# Mutating a minibinder against a Xanthomonadales tyrosine phosphatase

The target is a protein-tyrosine-phosphatase, or possibly one domain of it, from an unclassified Xanthomonadales bacterium. The site spans its β-strands, the adjoining helices and several loops bearing tyrosines.

Target sequence: MGNICRSPLAEAVARAQLVQHGLDSVFTVVSRGTHAYHLDLPADPRAQALAEQHGLALAAHRSRLLQPDDFQRGDLLLVMDRQNLRDVRAKAPPHAVGRIRLLMDFVSSPGADIPDPYYGEAADFERALGLIEQGVLGLTKHLLRLHNAGALHLE

Starting minibinder, 91 residues: MRRRRIPFESREITRMDELFHRLGRAIGEGNEAEAREVIREFRELLRRSPEARRGLRNVVKHYRSGKFSYRHLGLDRREMDIAIRLLSKLL

This is the structural model for those sequences.
Amino acid sequence: MGNICRSPLAEAVARAQLVQHGLDSVFTVVSRGTHAYHLDLPADPRAQALAEQHGLALAAHRSRLLQPDDFQRGDLLLVMDRQNLRDVRAKAPPHAVGRIRLLMDFVSSPGADIPDPYYGEAADFERALGLIEQGVLGLTKHLLRLHNAGALHLE
Amino acid sequence: MRRRRIPFESREITRMDELFHRLGRAIGEGNEAEAREVIREFRELLRRSPEARRGLRNVVKHYRSGKFSYRHLGLDRREMDIAIRLLSKLL
Repeated sequence: MGNICRSPLAEAVARAQLVQHGLDSVFTVVSRGTHAYHLDLPADPRAQALAEQHGLALAAHRSRLLQPDDFQRGDLLLVMDRQNLRDVRAKAPPHAVGRIRLLMDFVSSPGADIPDPYYGEAADFERALGLIEQGVLGLTKHLLRLHNAGALHLE
Repeated sequence: MRRRRIPFESREITRMDELFHRLGRAIGEGNEAEAREVIREFRELLRRSPEARRGLRNVVKHYRSGKFSYRHLGLDRREMDIAIRLLSKLL
């Protein structure tokens, strides 16, 4: 919704894993929200505290709305739950619909929802982060396969 | 090729978001009649939804400890201070 809890954490985790696997020069990660009463907000303090505990860079995050040019060809759009999936697909141009996926689809198919911790407790943020880490690991493996296939194709 | 991850939050928990936003606006505008109506709707939500009741208790707890991003709901600090005082009475 507001790009202050789940998606900033997912962005931070993904950036860290892309760097770790040498993919950060090939892939770029950004995050957006679909609805906000205010934009340009930092991540929720609870998400920031959790990120700091895990060595993740989140202090510079500012919330942004999804824009039409976020549906570029070749871009993969990852959502945290099935309601997000429905909402984004309804806004997407037809060519982008197939590139909108649940993050957790990269762990299992069909993937689980990552619950929104905004109205939850610290444990809910920890659970969300754990699911995000699993999903991003699966995604990273997928991106490595695409990168290696692309490199072989270009050779 | 650029890869993006653009998570979108569910709108199915938006009822409490909407009520908070309306309450903040009513408080900021001095609209007592609207504020009373929002409190009534909050009370009804809390009666029918244990999840909403737990969520509001969490908001109160996190706000009082300085660890809640209330600006996400469209309230400033003064509005949120007042909203929390009013809503705590429903718990």

The binder pairs its N-terminal strand with the target's strands, while its first and third helices and the loop after the third meet the target's loops. All structures and outcomes here come from comparing computed models of the interface, and none is measured. Each variant is made from the template, the best design so far, and a mutation is carried forward only where stated.

## 1. E12R

Binder Glu12, in the loop after the strand, rests against target Gln83. The E12R variant is predicted to bind more strongly than the starting design, and it becomes the template. Arg12 keeps the Gln83 contact and adds a salt bridge to Asp87 on the same target helix. Replacing a negative charge with a positive one near that carboxylate probably accounts for the gain.

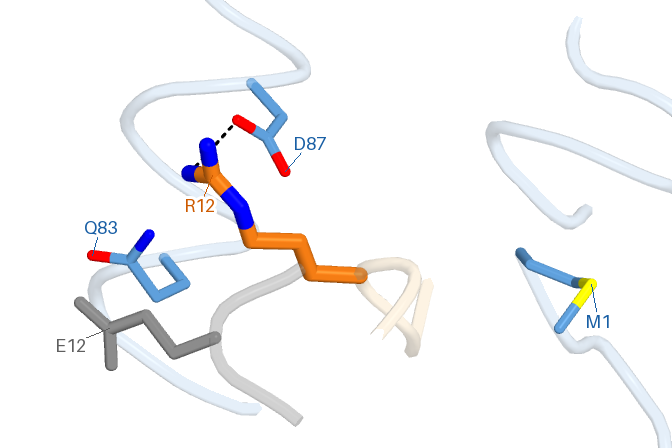
E12R beside target Met1, Gln83 and Asp87, with the old binder laid onto the new pose, the old side chain gray, the new one orange and target residues blue. The close-ups each come from a single predicted structure, whose polar contacts are dashed; the text goes by what most predictions agree on, which may be fewer bonds.

## 2. F8I

Phe8, on the binder strand, lies among largely nonpolar target residues, including Ala10, Ala14, Val29, Leu78, Met80 and Leu103. With F8I in place, the template is expected to be roughly matched as a binder. Isoleucine no longer reaches Ala14, Leu78 or Leu103, among others, but keeps the backbone hydrogen bonds to target Val30 and Arg32. A smaller hydrophobe that suits a strand apparently suffices.

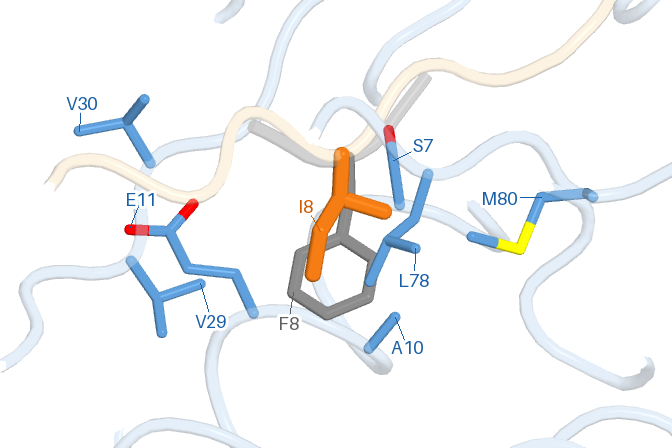
F8I among target Ser7, Ala10, Glu11, Val29, Val30, Leu78 and Met80.

## 3. F20R

Phe20, in the binder's first helix, leans on target Tyr119. F20R pushes predicted binding sharply downward. The model cannot place this variant reliably, so there are no new contacts to interpret. A charge in place of the ring may spoil the nonpolar seat for Tyr119, the binder's own packing, or both.

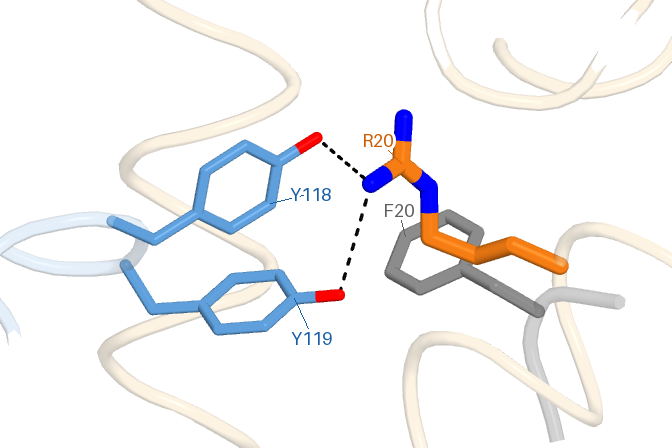
F20R with target Tyr118 and Tyr119.

## 4. M16L

One turn earlier, binder Met16 also touches target Tyr119. M16L seems to leave modelled affinity intact. Leucine meets the same ring, suggesting that either aliphatic side chain gives it an adequate surface.

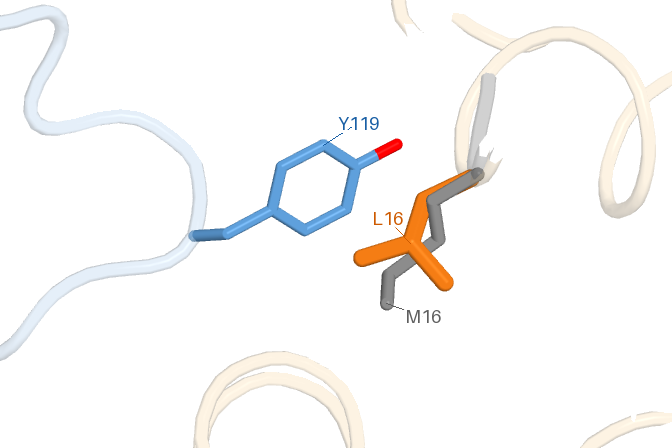
M16L beside target Tyr119.

## 5. S10Y

Binder Ser10, just past the strand, fits against target Arg6, Ser7 and Met80 and hydrogen-bonds to Ser7. In the S10Y variant, the predicted association is weaker than in the template. Tyr10 keeps a backbone hydrogen bond to Arg6 but lies against target Thr34, Asn84 and Asp87, giving up the Ser7 bond. The ring is probably too large for the niche serine occupies.

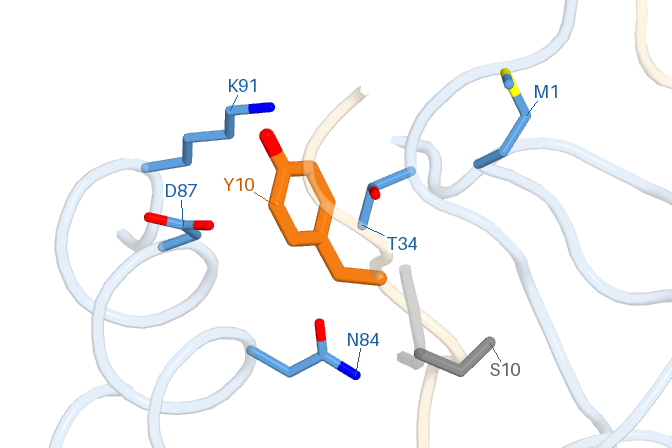
S10Y, with the old binder laid onto the new pose, near target Met1, Thr34, Asn84, Asp87 and Lys91.

## 6. R3W

Arg3, early in the binder strand, runs along target Ser25 to Thr28 and hydrogen-bonds to the Asp24 backbone. In the model, the R3W variant binds about as strongly as the template. Tryptophan touches target Gly74 instead, and binder Arg2 and Arg4 lose polar contacts. The exact arrangement at this tip appears to matter little.

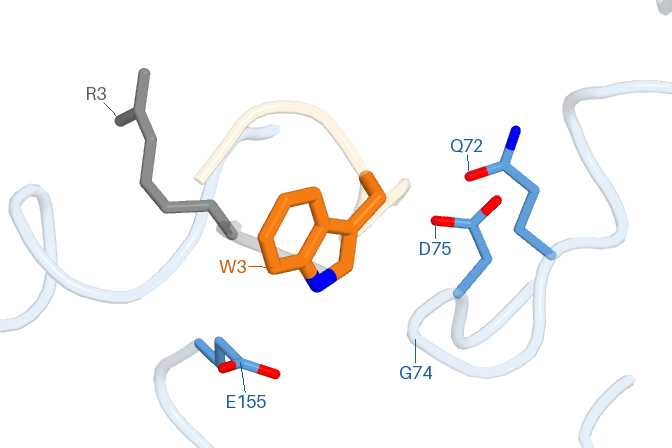
R3W, with the old binder laid onto the new pose, near target Gln72, Gly74, Asp75 and Glu155.

## 7. H62F

His62, in the binder's third helix, contacts target Arg46 and hydrogen-bonds to the backbone of Gly120. If H62F is made, the template is predicted to remain the better binder. Phenylalanine loses both interactions and settles against target Glu121. Its ring cannot replace the imidazole's hydrogen bonding and probably suits these polar surroundings poorly, though contacts lost along the binder strand may contribute.

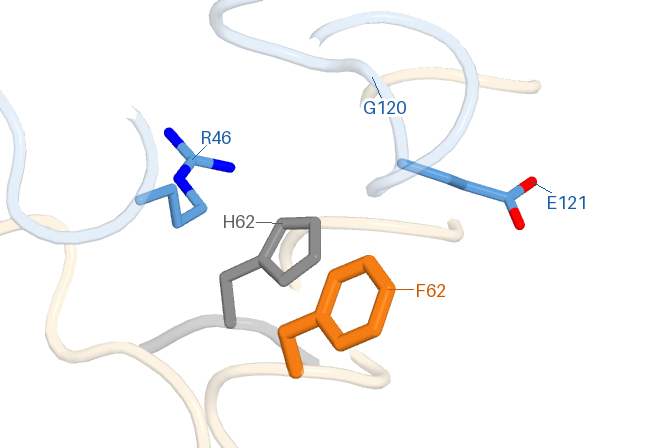
H62F with target Arg46, Gly120 and Glu121.

## 8. I6W

Binder Ile6 touches target Phe27 and Leu78 and pairs its backbone with Thr28. I6W drives computed binding downward. Tryptophan retains the pairing and reaches target Ala14, Leu18, Leu139 and Leu143, but binder Arg2 and Arg3 lose contacts. The contacts alone do not settle the cause; perhaps fitting so large a ring strains the strand.

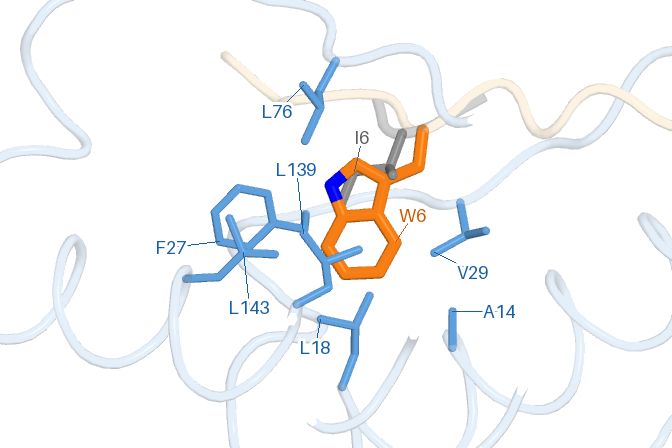
I6W among target Ala14, Leu18, Phe27, Val29, Leu76, Leu139 and Leu143.

## 9. P7F

Pro7 sits within the binder strand, against target Val30 and Leu77, with its backbone bonded to Leu78. P7F is predicted to enhance affinity, and the template becomes E12R+P7F. Phe7 keeps those contacts, extends to target Arg32, Asp70 and Asp75, and adds backbone pairing with Leu76. Proline has no amide hydrogen, so replacing it likely completes the strand's hydrogen bonding, while the larger side chain covers more surface.

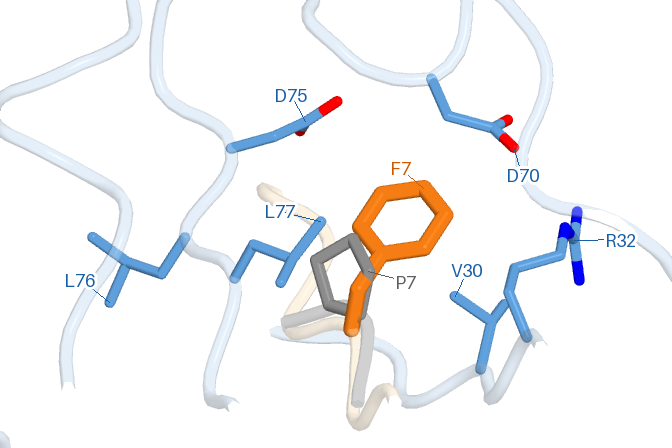
P7F with target Val30, Arg32, Asp70, Asp75, Leu76 and Leu77.

## 10. F7M

The binder's new Phe7 spans target Val30, Leu77 and their charged neighbours. In the F7M variant, modelled binding is about as strong as in the template. Methionine drops the contacts with target Arg32 and Asp75 but still pairs with Leu76 and Leu78. This suggests that a free backbone amide and some hydrophobic bulk matter more here than aromaticity.

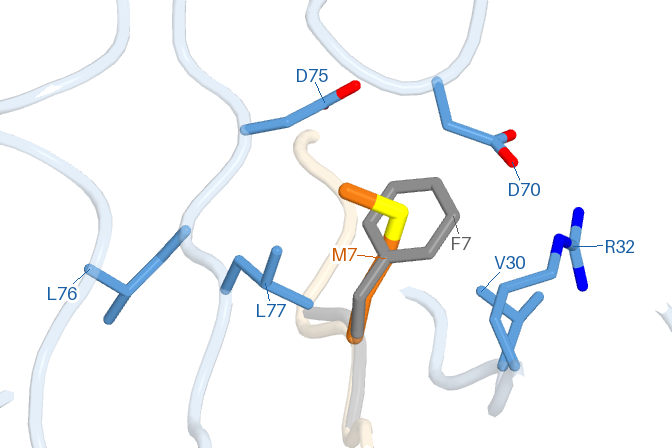
F7M with target Val30, Arg32, Asp70, Asp75, Leu76 and Leu77.

## 11. L73E

Binder Leu73, in the loop after the third helix, lies against target Tyr118. The L73E variant is predicted to bind far less strongly than the template. Glutamate hydrogen-bonds to Tyr118 and touches target Met1 and His38, but the loop loses backbone hydrogen bonds to target Asp44 and Arg46. The new bond probably cannot repay the cost of stripping water from a carboxylate in a spot suited to leucine.

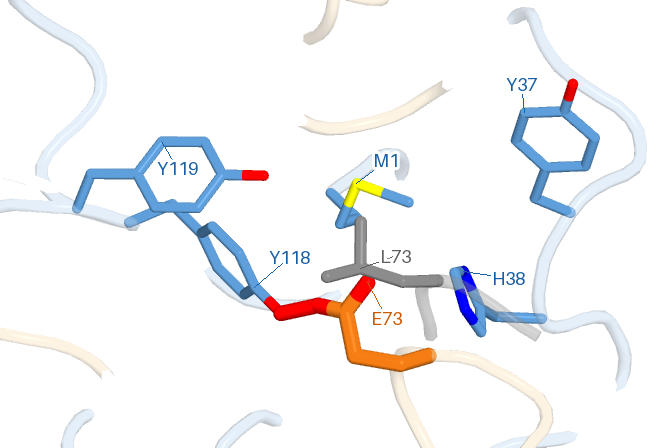
L73E among target Met1, Tyr37, His38, Tyr118 and Tyr119.

## 12. H21Y

His21, in the binder's first helix, meets target Tyr37. With H21Y, the variant is expected to roughly equal the template as a binder. Tyrosine finds the same partner and no other, so one ring apparently stands in for the other.

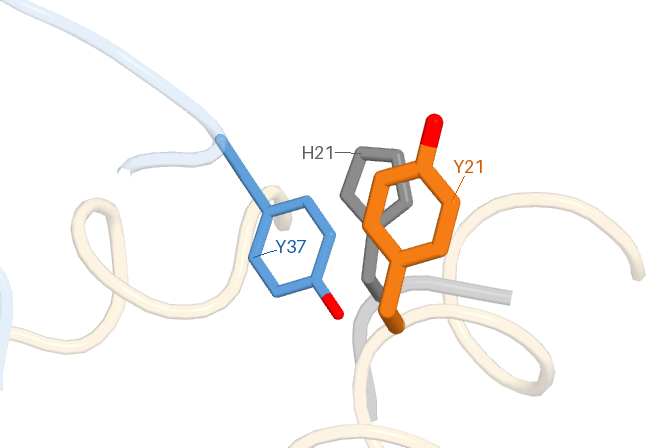
H21Y beside target Tyr37.

## 13. S10D

Binder Ser10 still nestles against target Arg6, Ser7 and Met80, and now pairs its backbone with Arg32. S10D leaves predicted binding essentially where it is. Aspartate stays in the niche and hydrogen-bonds to the backbone of target Asn3, Arg6 and Ser7. Unlike tyrosine it seems small enough to fit, though the cost of desolvating its charge may cancel the added bonds.

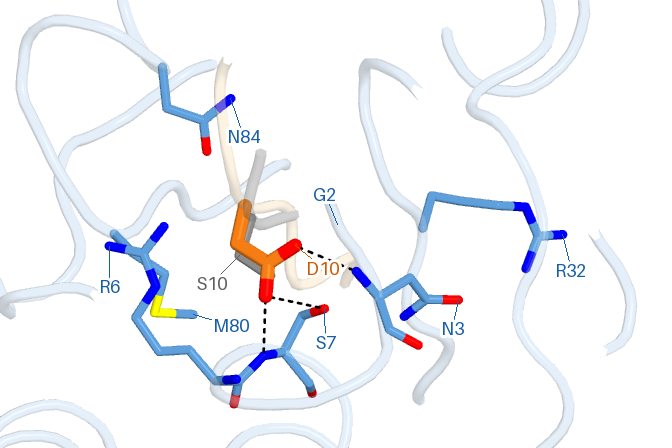
S10D with target Gly2, Asn3, Arg6, Ser7, Arg32, Met80 and Asn84.

## 14. S69K

Binder loop residue Ser69 touches target Asp44 and makes backbone hydrogen bonds to Asp44 and Tyr118. S69K seems to preserve computed affinity. Yet lysine finds no stable partner, and binder His62 trades target Arg46 and Gly120 for a hydrogen bond to Glu121. That bond, which phenylalanine at 62 could not make, and new contacts from binder Phe68 and Tyr70 may compensate.

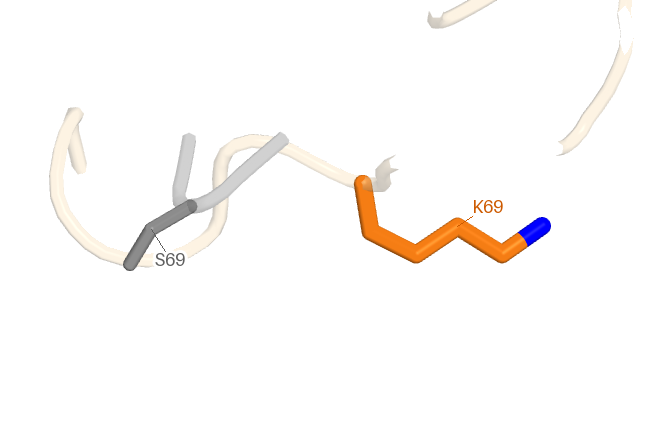
S69K, with the old binder laid onto the new pose and no target residue near enough to draw.

## 15. E18K

Glu18, in the binder's first helix, only grazes target Tyr37. In the E18K variant, the predicted hold on the target is about as firm as in the template. Lysine is equally peripheral, which is presumably why reversing the charge matters so little.

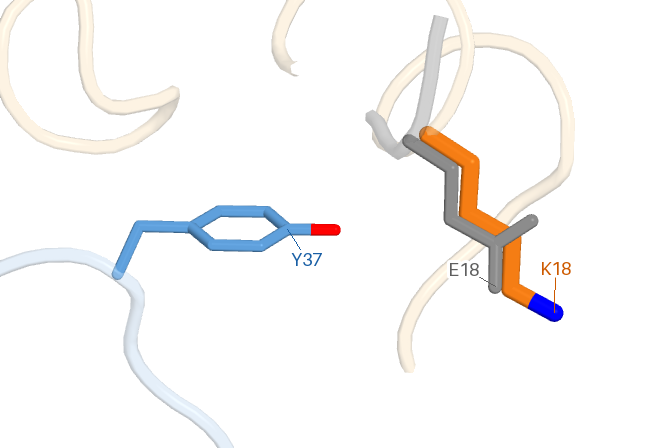
E18K near target Tyr37.

## 16. Y70K

Binder loop residue Tyr70 makes only glancing contact with target Tyr118. In the model, the Y70K variant binds far less strongly than the template. Lysine likewise just brushes Tyr118, while binder Asn58 and His62 lose contacts with target Gly120, and His62 with Arg46. S69K tolerates those same losses, so the contacts do not explain the drop. The tyrosine may support the loop's shape from within the binder.

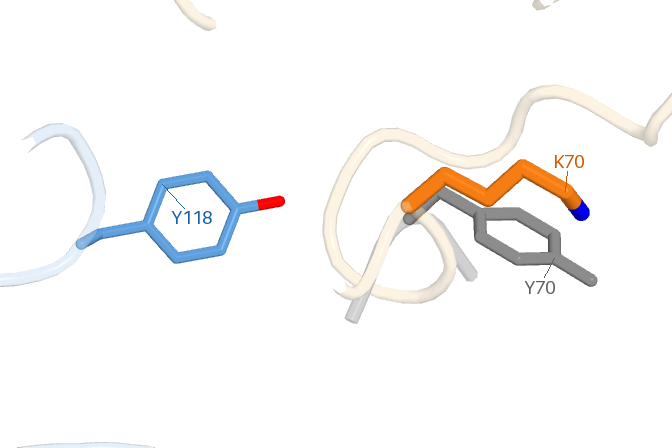
Y70K near target Tyr118.

## 17. R5I

Arg5, on the binder strand, forms salt bridges with target Asp70 and Asp75 and pairs its backbone with Leu76. With R5I, the template is predicted to be outperformed, and the mutation is kept. The pose shifts: Ile5 lies against target Leu18 and Phe27 and pairs with Thr28 and Val30.

The strand appears to slip by about one residue. Binder Arg4 inherits the salt bridges, Ile6 takes the former place of Phe7, Phe7 enters the pocket that held Phe8, and Glu9 fills the niche of Ser10. The gain probably reflects this whole new register as well as isoleucine's own nonpolar contacts.

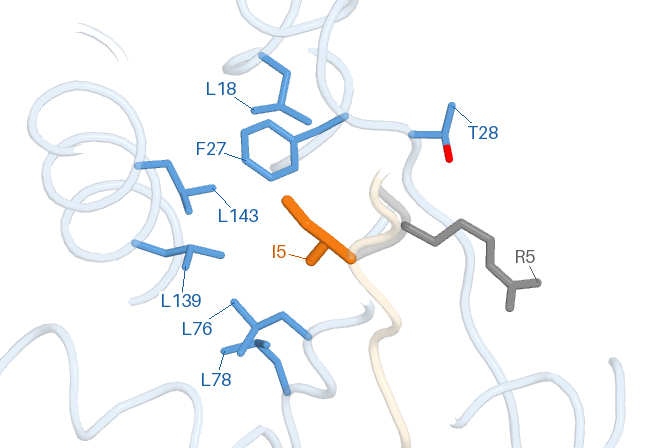
R5I among target Leu18, Phe27, Thr28, Leu76, Leu78, Leu139 and Leu143.

## The final design

The best design overall is E12R+P7F+R5I, predicted to bind far more strongly than the start, with a confidently modelled interface.

Final sequence: MRRRIIFFESRRITRMDELFHRLGRAIGEGNEAEAREVIREFRELLRRSPEARRGLRNVVKHYRSGKFSYRHLGLDRREMDIAIRLLSKLL

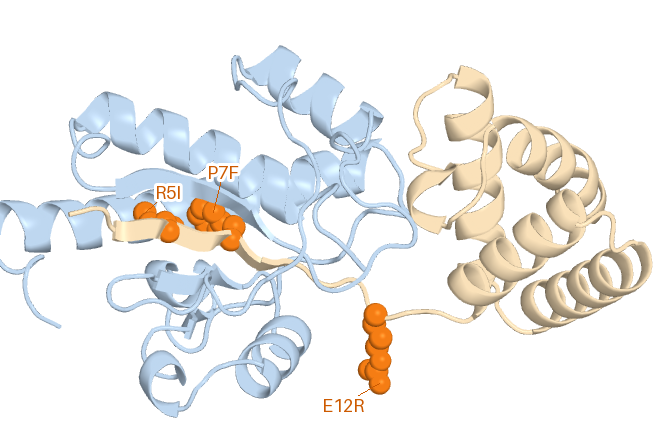
The final complex, with the target pale blue, the binder pale orange and the side chains that differ from the start as orange spheres.

## What this target wants from a binder

The predictions favor a proline-free strand, hydrophobic at binder positions 5 to 8, that pairs with target Thr28 to Arg32 and Leu76 to Met80. Charged residues flank it, with binder Arg4 meeting target Asp70 and Asp75, binder Glu9 meeting target Arg6, and binder Arg11 meeting target Asp116. Arginine is favored over glutamate at 12 when introduced, although its salt bridge is absent from the final pose.

The other anchor is the target's Tyr118 and Tyr119. Here the models favor methionine or leucine at binder position 16, leucine at 73 alongside Phe68 and His72, and a hydrogen-bonding side chain at 62. They also favor keeping binder Phe20 and Tyr70, though neither is a prominent contact in the final complex.

The largest predicted losses come from placing a charge at binder position 20, 70 or 73. Phenylalanine at 62 is also disfavored, as are tryptophan at 6 and tyrosine at 10, at least in the earlier strand register. Positions 3, 18, 21 and 69 accept the mutations tried, with no predicted gain.